Student: What surface does the binder cover on this Flavobacteriaceae target, an antitoxin SocA-like Panacea domain-containing protein?

Target: MDIQIDIFKHIVFELKEWYKEYHGIADAQFNEENDFSILKLIKLQFFVSAINSEKNTILLDNYEFFAMPYGPVETTTYAYVRNNNDLINFEISNFKIKFDSNRLLPNIDEDLLVEVKNSIHILKQKEPRLIVADAGTLVDLSHKWNCWKKNYAIARAQSKYSSVIPDNEIINDIKIINIDLA

Starting minibinder, 71 residues: MEEFELVDEDMIEFFEEFKPHHLKKLYNFIRSDLIEMRDGTTDPERKKILQEQIEKLERVYKEIMEERAKQ

Backbone model:
């Protein structure tokens, strides 16, 4: 059982609650209408992990992001969701998720749970439209981050598909989340 | 892992998710990457692999655009 996946399940849960609040809908309607594709969730995972990292690095400390063609990707999470379409609380596909309220979220340390909630709160306050942005908008937005640009360029110079984005480069980057910039 | 494959099943599936503006932008970005890599290597086997990827990308994009035109 990977801590990266347990944290990700809590991120997805809190993102679902944000989406529901934005639209004023309940779980059943969320399951029918959401656009939580794999790509959208992986992009939002990056923004959640990065937004408050100057003050608290605990999310980044548990993750490793790589500069890929579609933006920053946490590779443990991505490999898991591509090889498993049934995360205990969620069924994930390329286009949407289905939340199962009968299953419990995994336990994570309180400081991780608090920071997931805090990071999502910060995102919600700074750019409430982020939760309803489509995956293409999120990809384009992530492409504006210098930490991605630099390390994607390194990957291309070395003829590699991707290269790691050092945590300190994410921490020190300008946190670009305003969807008007995409 | 001896074969480089940028245009894989994951990329194709993600292309179908993008609205027209972002689809075109990302297509041009990835195609430009592949062309630059192809032109930057002197290894004829690597050039061939990259050219096949460019052609695959072009076919996938054309097929998506044609399918969307029917809708």

Tutor: Mainly through its first two helices, it covers the target's Leu39, Tyr70 and Tyr78, with charged Arg82, Asp134, Asp140 and Arg156 nearby. All structures and binding outcomes here are computed, not measured.

Student: If the starting design acquires Phe14→Leu, Glu17→Met and Lys25→Arg, which way does binding move?

Tutor: Sharply downward, most likely. Binder Phe14 originally rests against target Leu39, Tyr70 and Tyr78, Glu17 hydrogen-bonds to target Ser37, and Lys25 pairs with target Asp140. The variant has no reliable placement, and no single substitution can be blamed.

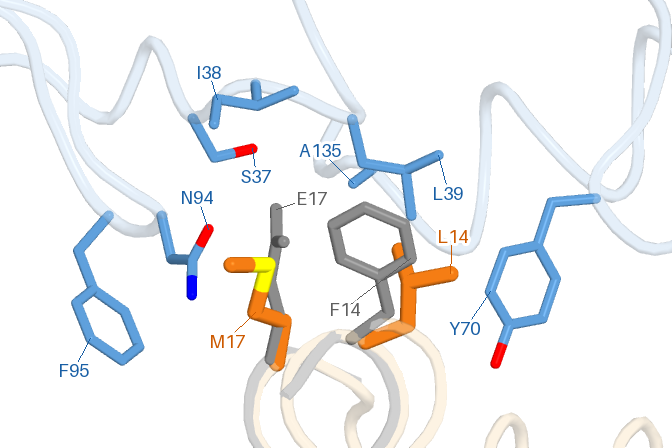
Phe14→Leu and Glu17→Met overlaid on the earlier pose, with old side chains gray, new ones orange, and target residues including Ser37, Leu39 and Tyr70 blue. Only one of the repeated predictions is pictured each time, with dashes for its possible hydrogen bonds; the discussion ignores those that don't recur across predictions.

Student: Are Asp10→Pro and His22→Leu likely to make it stickier?

Tutor: No, far less sticky by prediction. Binder Asp10 ordinarily bonds with target Tyr78 and Arg82, while His22 lies against target Gly136 and Thr137. Proline may disrupt the first helix, but the variant's position is too uncertain to tell.

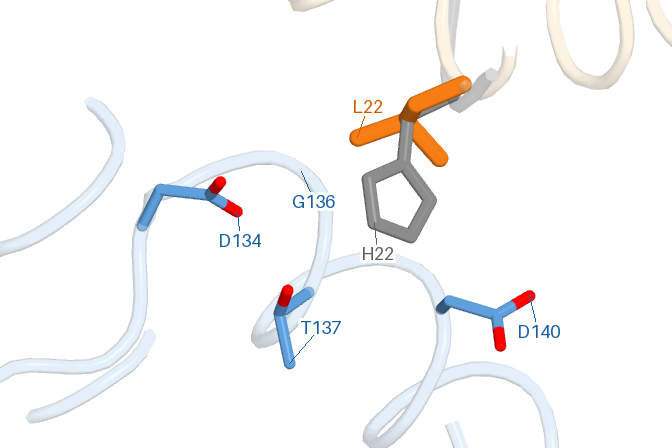
His22→Leu overlaid on the earlier pose, near target Gly136, Thr137 and Asp140.

Student: Do Glu17→Gln, Phe18→Glu and Arg46→Phe hurt binding?

Tutor: Yes, severely in the model, which finds no convincing pose. Binder Phe18, in a loop, normally covers target Leu39, Tyr70 and Gly136, whereas Arg46 only grazes target Ser159. Burying glutamate in that greasy patch could be costly, though this trial doesn't isolate it.

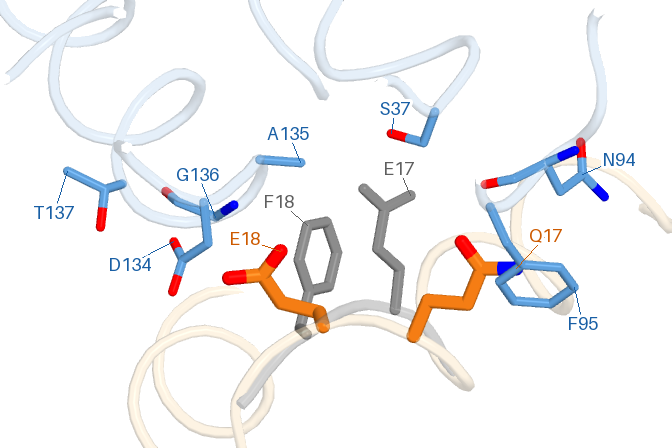
Glu17→Gln and Phe18→Glu overlaid on the earlier pose, near target Ser37, Phe95 and Gly136.

Student: Is Asp33→Leu favourable?

Tutor: No, it is predicted to be strongly unfavourable. Binder Asp33 hydrogen-bonds to target Tyr152 and forms a salt bridge with Arg156. Leucine can do neither, but without a dependable pose, I can't separate lost bonds from poor fit.

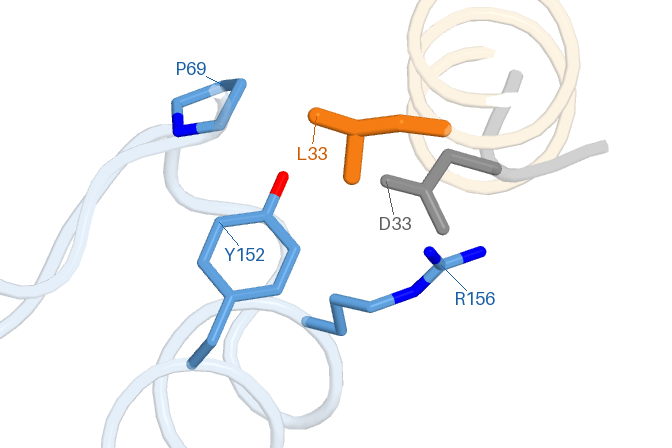
Asp33→Leu beside target Pro69, Tyr152 and Arg156.

Student: True or false: Glu13→His, Leu26→Gln and Asp33→Thr strengthen binding.

Tutor: False; predicted binding gets much weaker. Binder His13 trades a salt bridge to target Arg82 for a hydrogen bond to Asn94. Gln26 keeps target Tyr70 and bonds to Asp140, while Thr33 touches target Tyr152 and Arg156 without aspartate's bonds. The new hydrogen bonds apparently don't compensate.

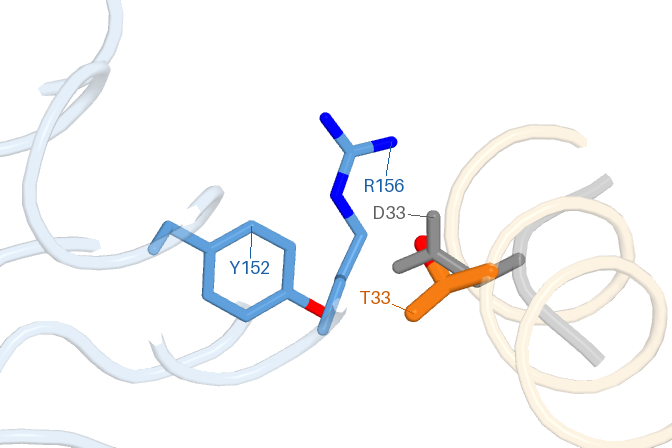
Asp33→Thr beside target Tyr152 and Arg156.

Student: Suppose it acquires Glu17→Gln and Leu26→Phe. Where does binding go?

Tutor: Upward, the model suggests. Binder Gln17 keeps the hydrogen bond to target Ser37, adds one to Asn94's backbone and meets Phe95. Where Leu26 touched target Tyr70, the larger phenylalanine reaches Gly136, Val139, Asp140 and His143. Either may help, and both carry forward as the best design so far.

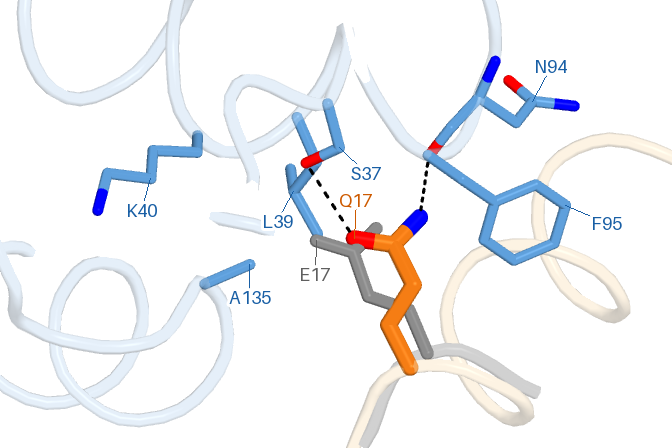
Glu17→Gln near target Ser37, Asn94 and Phe95.

Student: Would Phe26→Ser make that design stickier?

Tutor: No, it is expected to be far less sticky, with no trustworthy pose. Serine is probably too small and polar to replace the binder's ring against the target helix bearing Gly136 and Val139.

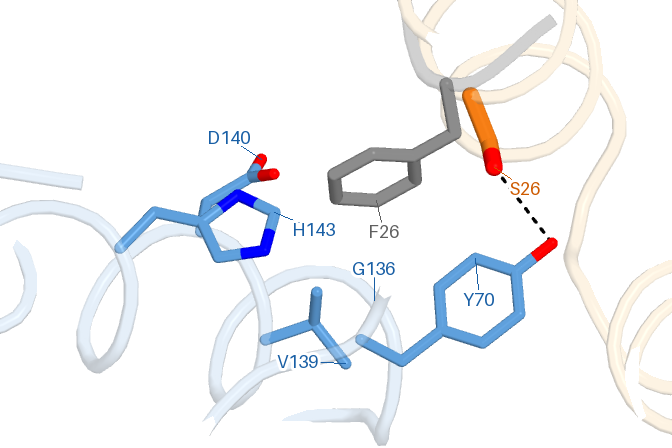
Phe26→Ser near target Tyr70, Gly136, Val139 and His143.

Student: Do Phe14→Val, Lys25→Asn and Asp33→Gln hurt the best design so far?

Tutor: Yes, predicted binding drops steeply, leaving the placement unresolved. Valine offers less surface to the target's Leu39 and tyrosines, and the neutral amides cannot form salt bridges with target Asp140 and Arg156. Any of these could contribute.

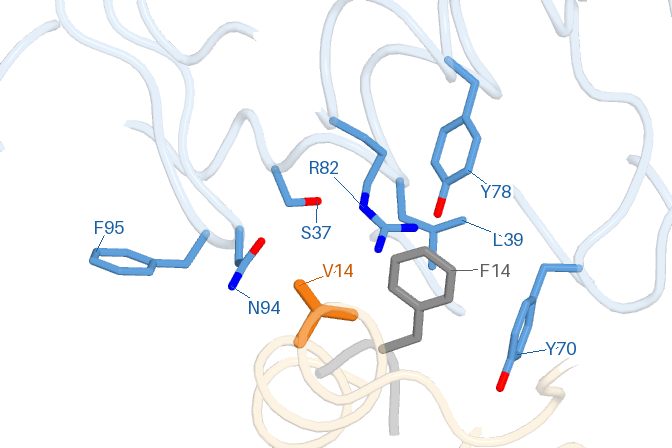
Phe14→Val near target Leu39, Tyr70 and Tyr78.

Student: Is Asp10→Met a favourable substitution?

Tutor: Yes, favourable by prediction, and it carries forward. The binder gives up aspartate's bonds to target Tyr78 and Arg82, but methionine lies against both and reaches Ile38. Binder Asp8 and Glu3 take over those polar partners. A flexible nonpolar chain seems to suit this spot.

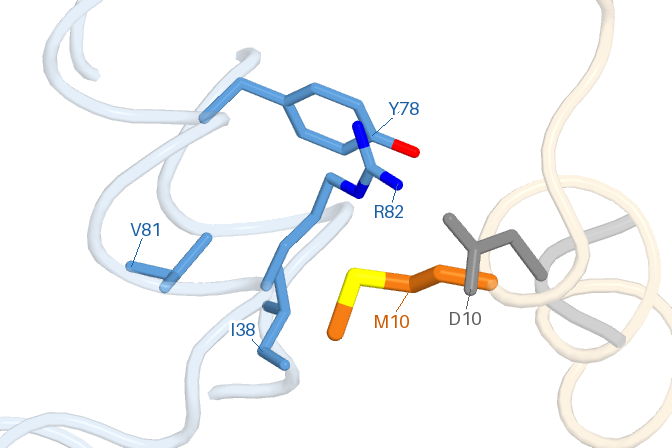
Asp10→Met near target Ile38, Tyr78 and Arg82.

Student: True or false: His22→Asn strengthens binding.

Tutor: False; modelled binding becomes far weaker. Binder His22 now sits against target Gly136 and hydrogen-bonds to Asp140, while asparagine merely brushes them. The ring's reach and shape probably matter.

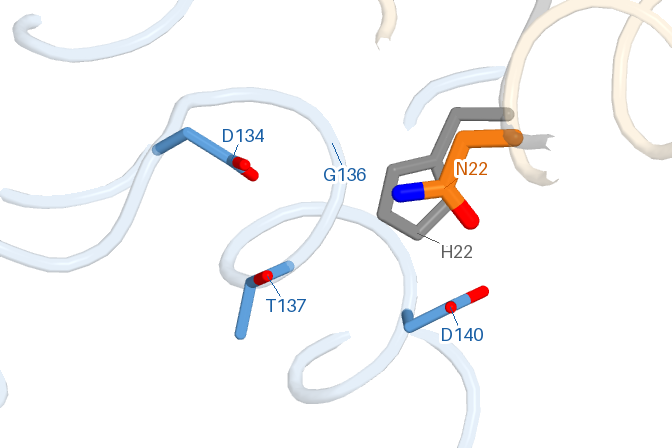
His22→Asn near target Asp134, Gly136 and Asp140.

Student: With Glu5→Pro, Met11→Glu and Phe18→Tyr, which way does binding move?

Tutor: Downward, most likely. Binder position 5 loses its backbone hydrogen bond with target Tyr161, as might be expected of proline, which lacks an amide hydrogen. Glu11 abandons methionine's contacts with target Pro69 and Tyr70, and Tyr18 keeps target Leu39 and Gly136 but loses Tyr70. Their individual costs are unclear.

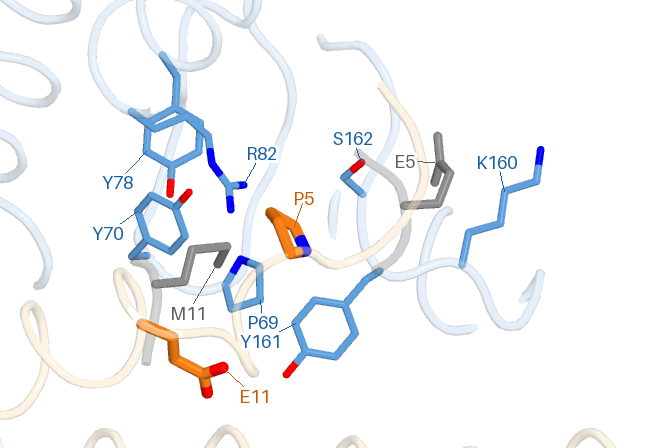
Met11→Glu and Glu5→Pro near target Pro69, Tyr70 and Tyr161.

Student: Are Glu5→Lys, His22→Asn and Ile30→Val likely to add stickiness?

Tutor: No, the prediction is much less sticky. The binder shifts: position 5 lets go of target Tyr161, Asn22 lacks the bond to target Asp140, and the smaller Val30 keeps target Tyr70 but loses Pro69. His22→Asn is costly even alone, so the others needn't be responsible.

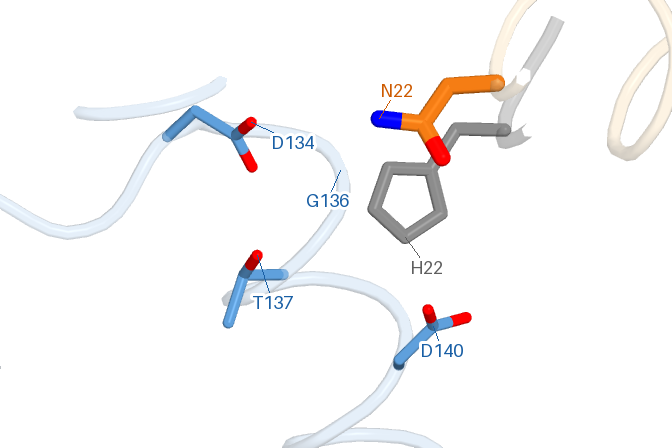
His22→Asn near target Asp134, Gly136 and Thr137.

Student: Do Phe15→Leu, Asp33→Met and Gly40→Glu hurt binding?

Tutor: No, together they are predicted to help, and all carry forward. Binder Leu15 retains little of phenylalanine's contact with target Tyr70. Met33 exchanges aspartate's bonds for nonpolar contact with target Pro69, staying against Arg156, and Glu40 adds a hydrogen bond to target Ser159. The salt bridge at 33 is therefore dispensable in this combination. Methionine may fit better than branched leucine, but the credit can't be divided.

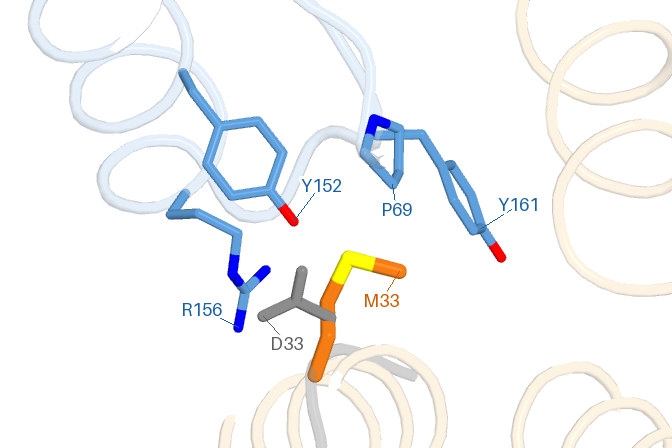
Asp33→Met near target Pro69, Tyr152 and Arg156.

Student: Are Phe4→Ile and Phe26→Met favourable for the best design so far?

Tutor: No, they are computed to be unfavourable. Binder Ile4 loses the ring's contact with target Tyr161, while Met26 keeps target Tyr70 and Val139 but misses Gly136. Losing either broad aromatic face could explain it.

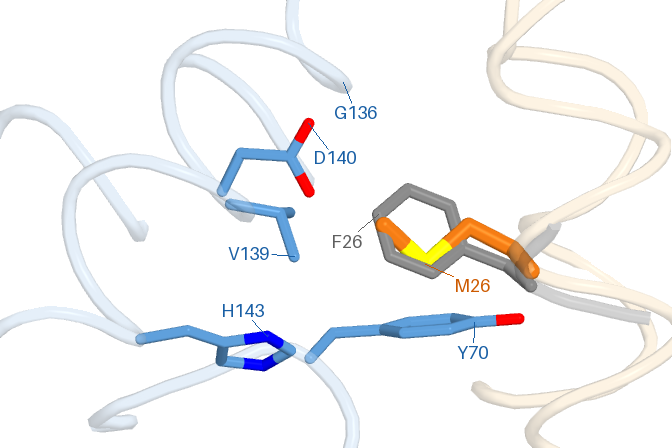
Phe26→Met near target Tyr70, Gly136 and Val139.

Student: True or false: Glu3→Tyr and Leu15→Val strengthen binding.

Tutor: False; predicted binding weakens. Binder Glu3 hydrogen-bonds to target Ser162, whereas tyrosine finds no lasting partner. Val15, like leucine, only skims target Tyr70. The lost bond may matter, as may valine's lower preference for helices.

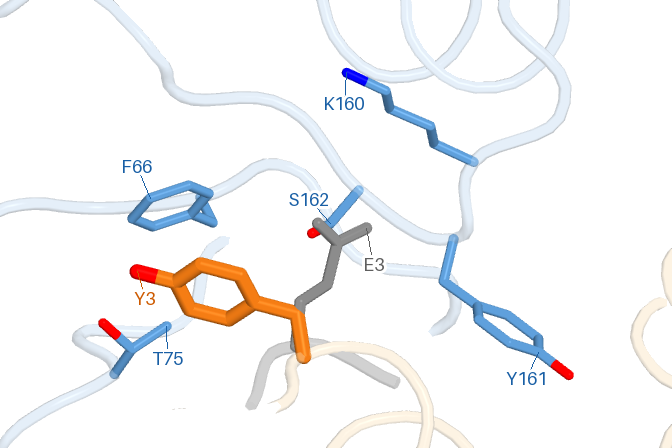
Glu3→Tyr near target Lys160, Tyr161 and Ser162.

Student: And where would Lys25→Ile send binding?

Tutor: Far downward, the model indicates. Binder Lys25 forms a salt bridge with target Asp140, while isoleucine makes no stable contact, and binder Val7 and Met11 lose contacts too. The charge pairing probably matters, although the earlier trial containing arginine shows that keeping a positive charge guarantees nothing.

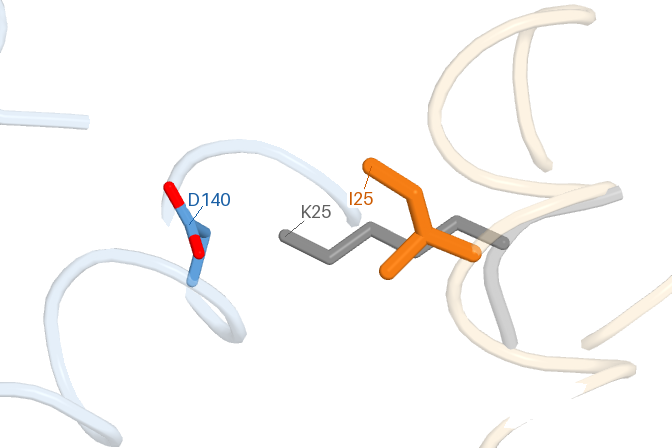
Lys25→Ile beside target Asp140.

Student: Which design is best overall?

Tutor: The one combining Asp10→Met, Phe15→Leu, Glu17→Gln, Leu26→Phe, Asp33→Met and Gly40→Glu. It has a confidently modelled interface and is predicted to bind far better than the start.

Final design: MEEFELVDEMMIEFLEQFKPHHLKKFYNFIRSMLIEMRDETTDPERKKILQEQIEKLERVYKEIMEERAKQ

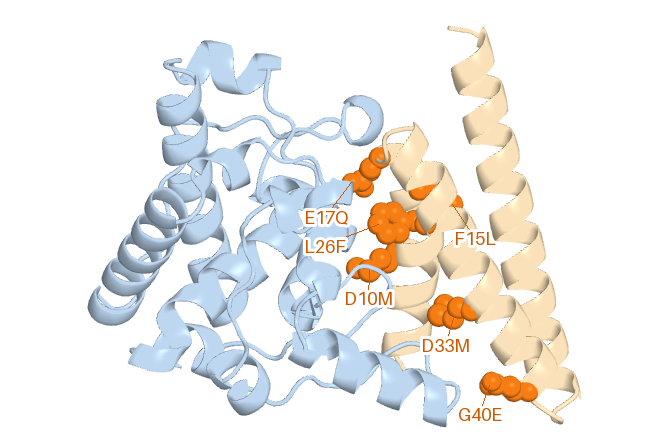
The whole final complex, target pale blue and binder pale orange, with side chains that differ from the start as orange spheres.

Student: So what does this target want from a binder?

Tutor: The predictions favor a nonpolar centre around target Tyr70. Binder Phe14 and Phe18 cover it and Leu39, Phe26 extends to target Gly136 and Val139, and Met10 meets target Tyr78. Binder Met11, Ile30 and Met33 surround target Pro69, while Phe4 meets target Tyr161.

At the edges, they favor matched polar groups: binder His22 and Lys25 for target Asp140, Gln17 for target Ser37, and Glu40 for target Ser159.

Single substitutions give the clearest support for Met10, His22, Lys25 and Phe26, and warn against asparagine at 22, isoleucine at 25, serine at 26 and leucine at 33. Combined trials suggest, less firmly, avoiding smaller side chains at 14, negative charges at 11 and 18, and proline in the first helix.